# A minibinder and its interface with a Legionellaceae secreted protein

The target was a secreted protein from Legionellaceae, possibly a single domain of it.

Target sequence: MKKWMVLAASLMMSNIHAEQSWCGYKDYFRIYSASHPGAVITRGYSDQDVMLQILGPHSFEITDSYQCHAGYALVTVGDDQNNWCVLDIKDGPLINHPVVHASCNGLRYVSTQYDGFNTYSYTIYLD

Starting binder: MNPDERFDVKVQIHESLKEAVKELNEEYGEDYDILDVAVEFQANGATADVGIYRLDDDGNIEIVFEVKATYSKEKDEVTLEVEEA

Predicted structure:
């Protein structure tokens, strides 16, 4: 095989960012709504700088990336009565805690609270 | 917009911003990153005003570019306006 094939393989390897999470930590999230207990996670997405894993109807985790860049994850929480939020969660280094922005109908984003003792664990309150 | 439409718009805006930062980093040989992205929805689309930053020698955030992202529902596309801060 010629030198070009080796170079192409090297270039492809240099574009693999998400394979390292070494600046990043696992951040654990729980969704809590006393007013709308039927609201559950229905959709998720993450960019290539973080890894989103839905763990249950009210919980997920975000694993930060190698590049020490913040990434974003999107999570939709909703019920069968058209109450919902699309949550935009930015997580990464230089952020004291994850930043959450919400676009909602019928629900309201209240706050994100750190609730771990020796872990990166957070509760997102919706009302 | 319904929640799936808002979700998809947020994805498009974030991915467009990530692509722009990647292009800026390649052009300037830098390691820029995106600040907080807050998407505001309107009837005909969405907007976000975003800072692109680097870390200075003391580890402090320095805004290098300001970006205005606009999603048009009519065209189903994102436009970015990038200016040096």
């Amino acid at each position: 095989m010629k030198k070009w094939m080796v170079l192409a393989a090297s270039l492809m390897m240099s574009n693999i960012h998400a394979e390292q999470s070494w600046c990043g930590y696992k951040d654990y999230f729980r969704i809590y709504s006393a007013s709308h207990p039927g609201a559950v996670i229905t959709r998720g997405y993450s960019d290539q700088d973080v890894m989103l894993q839905i763990l249950g109807p009210h919980s997920f985790e975000i694993t930060d990336s190698y590049q020490c860049h913040a990434g974003y994850a999107l999570v939709t929480v909703g019920d069968d009565q058209n109450n919902w939020c699309v949550l935009d969660i930015k997580d990464g280094p230089l952020i004291n805690h994850p930043v959450v922005h919400a676009s909602c109908n019928g629900l309201r984003y209240v706050s994100t609270q750190y609730d771990g003792f020796n872990t990166y664990s957070y509760t997102i309150y919706l009302d | 917009m319904n929640p799936d439409e808002r979700f998809d718009v947020k994805v498009q805006i974030h991915e467009s911003l990530k692509e722009a930062v990647k292009e800026l980093n390649e052009e300037y040989g830098e390691d820029y990153d995106i600040l907080d992205v807050a998407v505001e929805f309107q009837a005909n689309g969405a907007t976000a005003d975003v800072g692109i930053y680097r870390l200075d020698d003391d580890g402090n955030i320095e805004i290098v570019f300001e970006v205005k992202a606009t999603y048009s529902k009519e065209k189903d596309e994102v436009t970015l306006e990038v200016e040096e801060a």

All structures and binding outcomes described here were computed, and none was measured.

## The binder loop beside target K90 and H101

Round 1 tried V37->M in the binder's loop, where valine only grazed target D88 and H101. The mutant was predicted to bind much like the starting design. Methionine reached target Y72, but the pose shifted and binder H14 traded target D88 for D47, so gains and losses may have cancelled. The mutation was not kept.

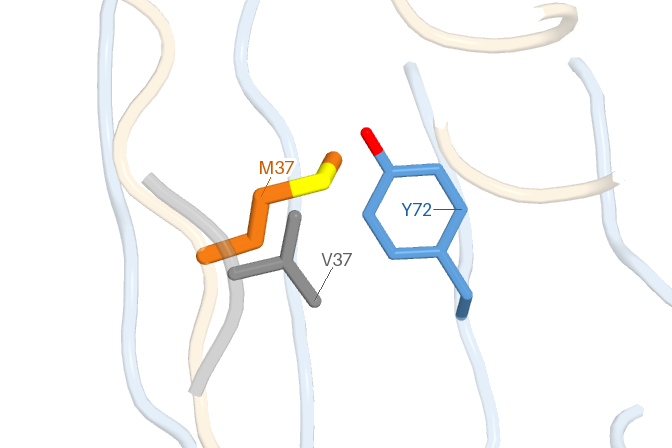
V37->M near target Y72, with the old side chain gray, the new one orange and target residues blue. Each close-up shows one of several predicted models, with close polar atoms joined by dashes; the text goes by what most predictions agree on, which may be fewer bonds.

Round 2 made L35->F, at a loop residue whose backbone hydrogen-bonded to target K90. This yielded an equivalent binder in the model and was set aside. Phenylalanine only brushed K90, and binder D33 lost its hold on target H69 and A70, apparently at little cost.

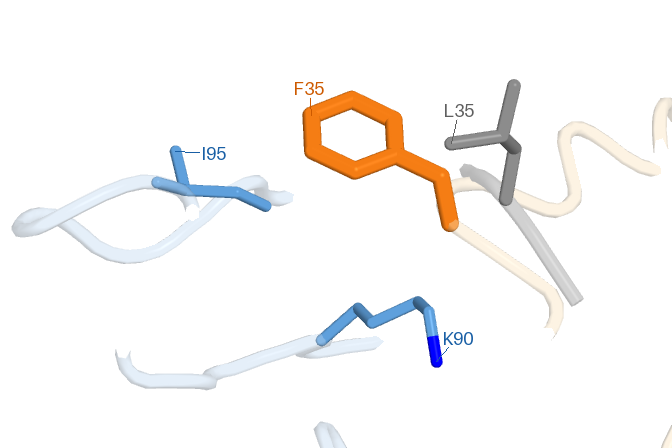
L35->F with target K90 and I95.

Round 3 tested D36->S, replacing a loop aspartate that lay against target H101 and hydrogen-bonded to it. The computed consequence for binding was negligible, and aspartate stayed. Serine kept the hydrogen bond and touched target V99, suggesting that a small polar group could serve without a charge.

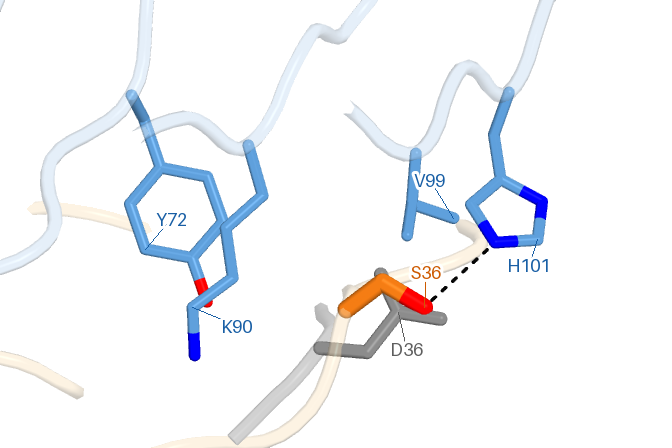
D36->S among target Y72, K90, V99 and H101.

## The first helix and the neighbouring loop

Round 4 introduced H14->V in the binder's first helix, where histidine touched target Y72 and hydrogen-bonded to D88. Predicted affinity was conserved, and the starting design stood. Valine retained only Y72, while binder F7 and I61 gained contacts with target V75 and L94, respectively, which may have compensated.

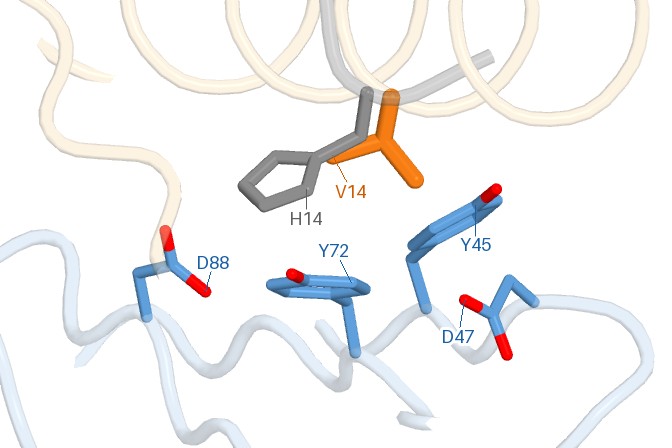
H14->V with target Y45, D47, Y72 and D88.

Round 5 combined K18->W, I34->Q and D36->G. On the helix, K18 had formed salt bridges with target D47 and D49, touched Y72 and hydrogen-bonded to the A70 backbone. In the loop, I34 and D36 had bonded to target K90 and H101, respectively. The trio was predicted to make a looser binder and was dropped. Tryptophan still lay along target D47 to D49, but glutamine scarcely reached H69, glycine had no stable partner, and the pose moved. Losing the charge pairs or the H101 bond could have been responsible.

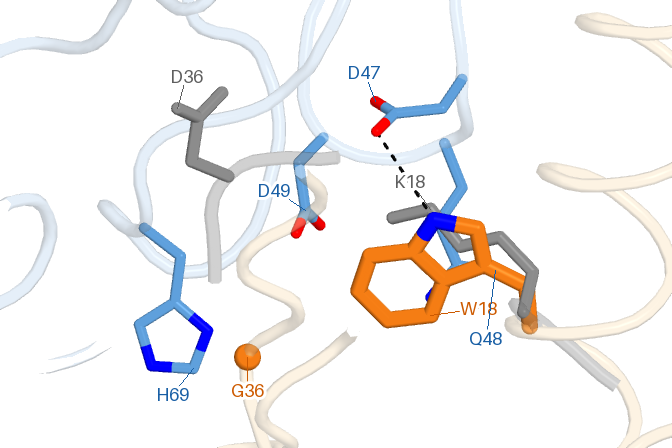
K18->W and D36->G near target D47, Q48, D49 and H69, with the old binder laid onto the new pose.

Round 6 tried F7->N, at a helix position whose ring rested on target R43, G44, Y45, L74 and V86. In silico, affinity rose, and this became the best design so far. Asparagine stayed against R43 and L74 and added a hydrogen bond to R43, while binder L35 and Y53 gained contact with target P93. An amide can accept a hydrogen bond from arginine, though the changes around P93 may also have contributed.

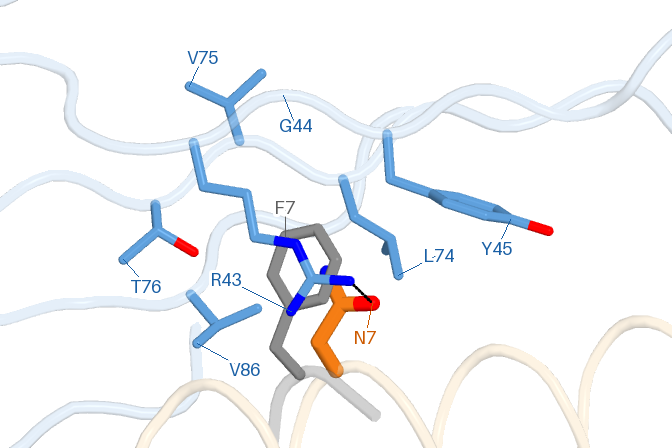
F7->N with target R43, Y45, L74, V86 and their neighbours.

Round 7 applied D33->E to that design. The loop aspartate had hydrogen-bonded to target H69 and the backbone of A70. The mutant was expected to bind about as well and was not kept. The pose shifted and the longer glutamate merely skimmed A70, so those bonds seemed dispensable.

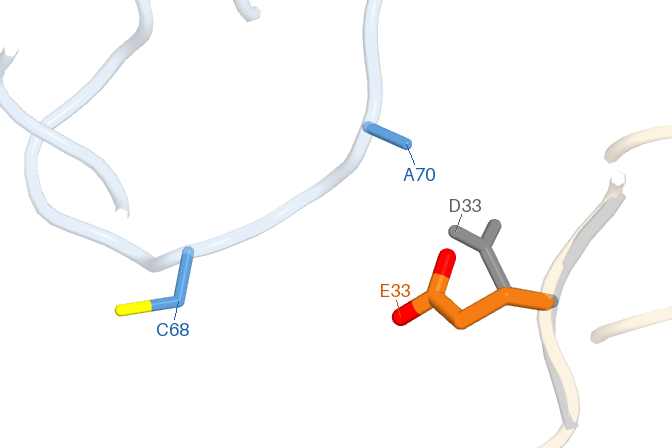
D33->E near target C68 and A70, with the old binder laid onto the new pose.

Round 8 joined K10->N, D33->W and I61->M. Helix residue K10 had lain across target L74 and V86, D33 had held target H69 and A70, and I61, on the third strand, had met target P93. Together they yielded a far looser binder in the model and were discarded. The new side chains still touched L74, H69 and P93, but position 10 lost V86, position 33 lost its hydrogen bonds, and the pose shifted. Shortening one side chain while enlarging another may have disturbed the fit.

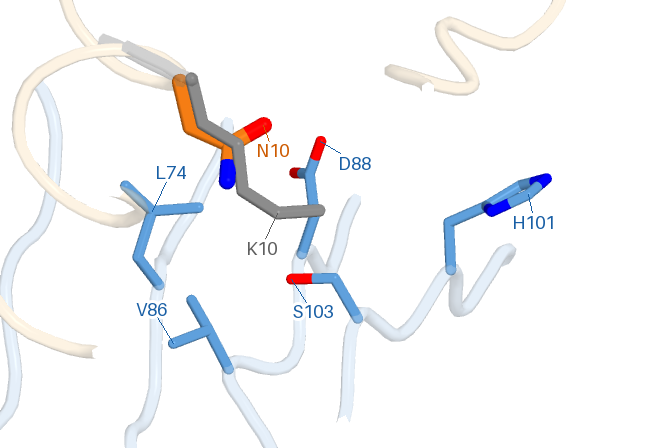
K10->N with target L74, V86, D88, H101 and S103.

Round 9 made H14->I, again replacing the histidine that met target Y72 and D88. The computed consequence was a large loss of binding, so histidine stayed. Isoleucine kept Y72 and lost D88, but so had valine, which meant that the missing bond alone could not explain the result. Binder E15, D33 and L35 also lost interactions. Isoleucine's extra bulk, or the background now carrying N7, may have made the difference.

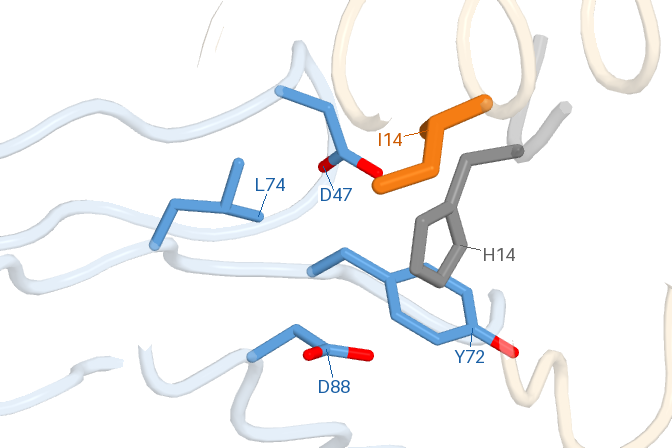
H14->I with target D47, Y72, L74 and D88.

Round 10 introduced V11->K, L35->K and D36->S. Helix residue V11 had sat against target Y45, L35 against target P93, and D36 against target V99 and H101. Predicted affinity was severely compromised, and the set was dropped. No reliable pose emerged from which to read contacts. Since D36->S alone had been tolerated earlier, suspicion fell on the lysines, each of which put a charge at a nonpolar contact.

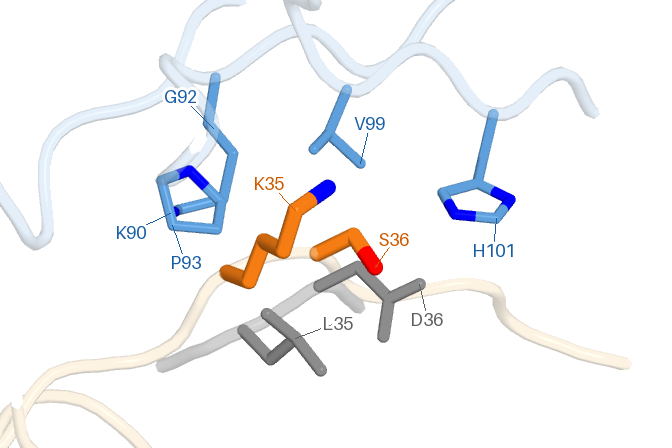
L35->K and D36->S near target K90, P93, V99 and H101, with the variant laid onto the earlier design's pose.

Round 11 combined R6->A, E15->Q and I34->Q. On the helix, R6 had touched target W84 and hydrogen-bonded to S103, while E15 had bonded to target Y72 close to the like-charged D47. The backbone of binder I34 had bonded to target K90. The resulting binder was predicted to be neither tighter nor looser and was not kept. Alanine still met W84, and binder Q34 took over bonding to Y72 as Q15 withdrew. That exchange, with less charge repulsion, may have offset the lost bonds.

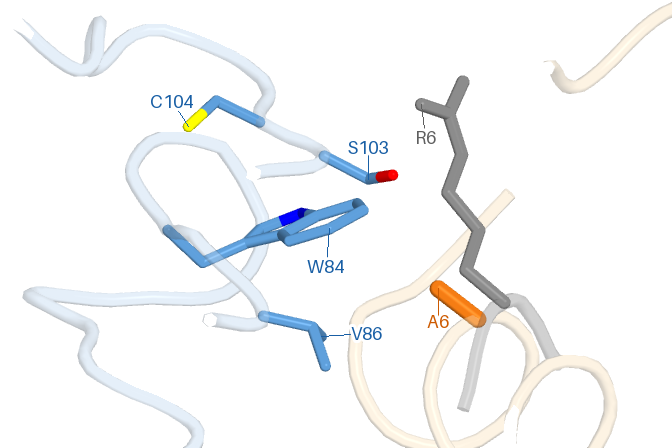
R6->A with target W84, V86, S103 and C104.

Round 12 tested P3->I, V11->K and D36->S. P3, early in the helix, had rested on target W84, V11 on target Y45, and D36 on target V99 and H101. In silico, affinity fell sharply, and the mutations were discarded. Again the binder could not be placed reliably. Sharing V11->K with round 10 suggested that lysine suited the Y45 contact poorly, although it was never tested alone.

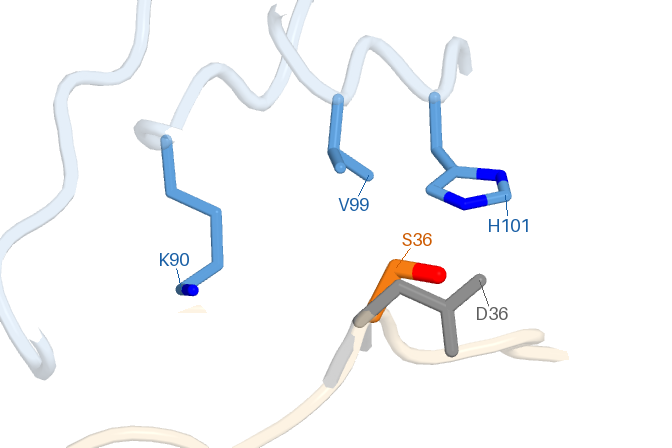
D36->S near target K90, V99 and H101, with the variant laid onto the earlier design's pose.

## The target strand carrying H101 and S103

Round 13 tried A38->D, at a loop alanine touching target H101. The mutant was predicted to bind more tightly and became the best design so far. Aspartate stayed against H101, while binder D36 lost target V99. These contacts did not explain the gain, though a carboxylate is a plausible partner for histidine.

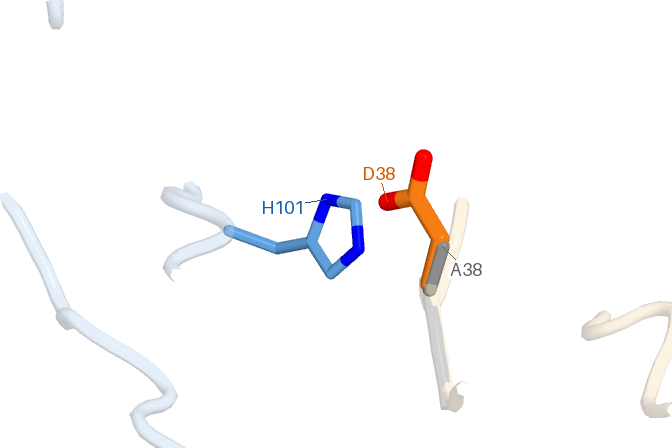
A38->D beside target H101, with the old binder laid onto the new pose.

Round 14 made F41->Y on the binder's first strand, where phenylalanine lay against target S103. This yielded a far looser binder in the model, so phenylalanine stayed. Tyrosine still met S103, binder K10 exchanged target V86 for D88, and binder I34 lost its packing against target K90. Such modest changes left the large penalty unexplained, but the added hydroxyl may have been hard to accommodate.

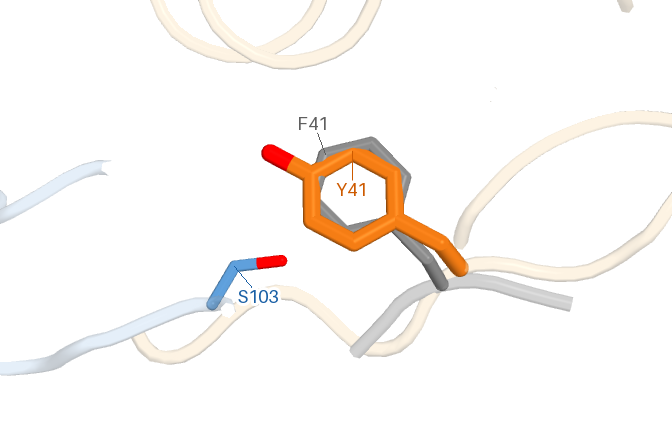
F41->Y beside target S103.

## The helix against target W84 and R43

Round 15 joined P3->A, R6->V and V39->T. P3 and R6 had both touched target W84, while V39 in the loop had grazed target S103. The computed consequence was a gain in binding, and all three were carried forward. Alanine and valine kept W84, valine also reached target V86, and threonine remained peripheral. Binder K10 gained contact with target D88 and binder D31 bonded to target H69, while binder N7 lost its hydrogen bond to target R43. Valine plausibly suited the nonpolar patch, but no mutation could be credited individually.

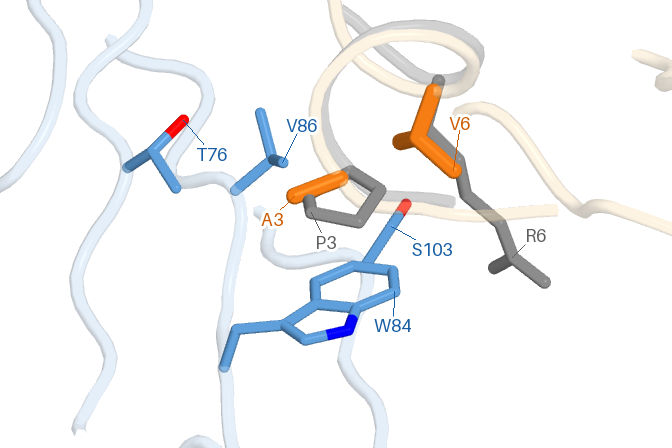
R6->V and P3->A with target T76, W84, V86 and S103.

Round 16 introduced N7->F, restoring the original residue where asparagine now simply touched target R43 and L74. Predicted affinity was conserved, and asparagine stayed. The ring regained target G44, Y45 and V86, while binder K10 lost its packing against target D88 and binder E15 its bond to target Y72. Asparagine's earlier advantage thus seemed to depend on its surroundings, perhaps on the R43 hydrogen bond that had since disappeared.

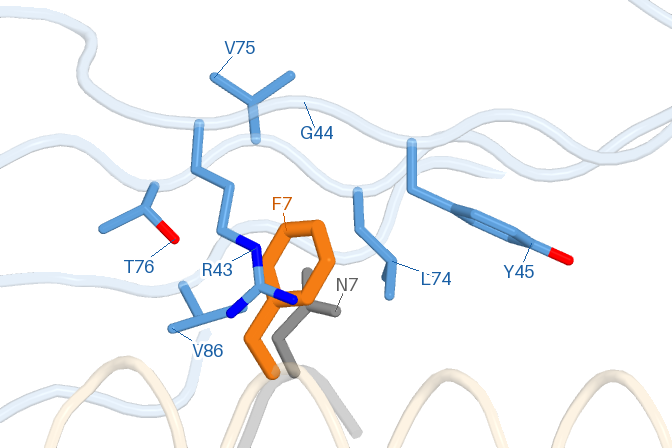
N7->F with target R43, Y45, L74, V86 and their neighbours.

## The interface as a whole

The overall best design came from round 15 and carried P3->A, R6->V, F7->N, A38->D and V39->T. It was predicted to bind far better than the start, with a confidently modelled interface.

Final binder: MNADEVNDVKVQIHESLKEAVKELNEEYGEDYDILDVDTEFQANGATADVGIYRLDDDGNIEIVFEVKATYSKEKDEVTLEVEEA

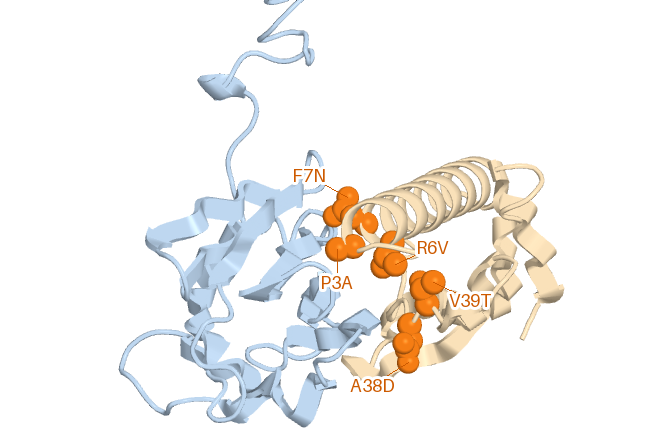
The final complex, with the target pale blue, the binder pale orange and side chains that differ from the start as orange spheres.

The predictions favored a helix combining compact nonpolar side chains with complementary charges. Binder A3 and V6 covered target W84, and binder V11 met target Y45. Acidic D4 and D8 on the binder paired with target R43, binder K10 with target D88, and binder K18 with target D47 and D49. Asparagine at position 7 matched or beat phenylalanine, and histidine was the safest choice at 14, facing target Y72 and D88.

Beyond the helix, the favored design placed small polar or acidic residues at 36 and 38 beside target H101, nonpolar or aromatic L35, Y53 and I61 around target P93, and F41 against target S103. The clearest predicted liabilities were tyrosine at 41 and isoleucine at 14, each tested alone. Combined mutations also cautioned against lysine at 11 and, less firmly, against replacing binder K10 or K18, putting tryptophan at 33 or a charge at 35, or reducing 36 to glycine.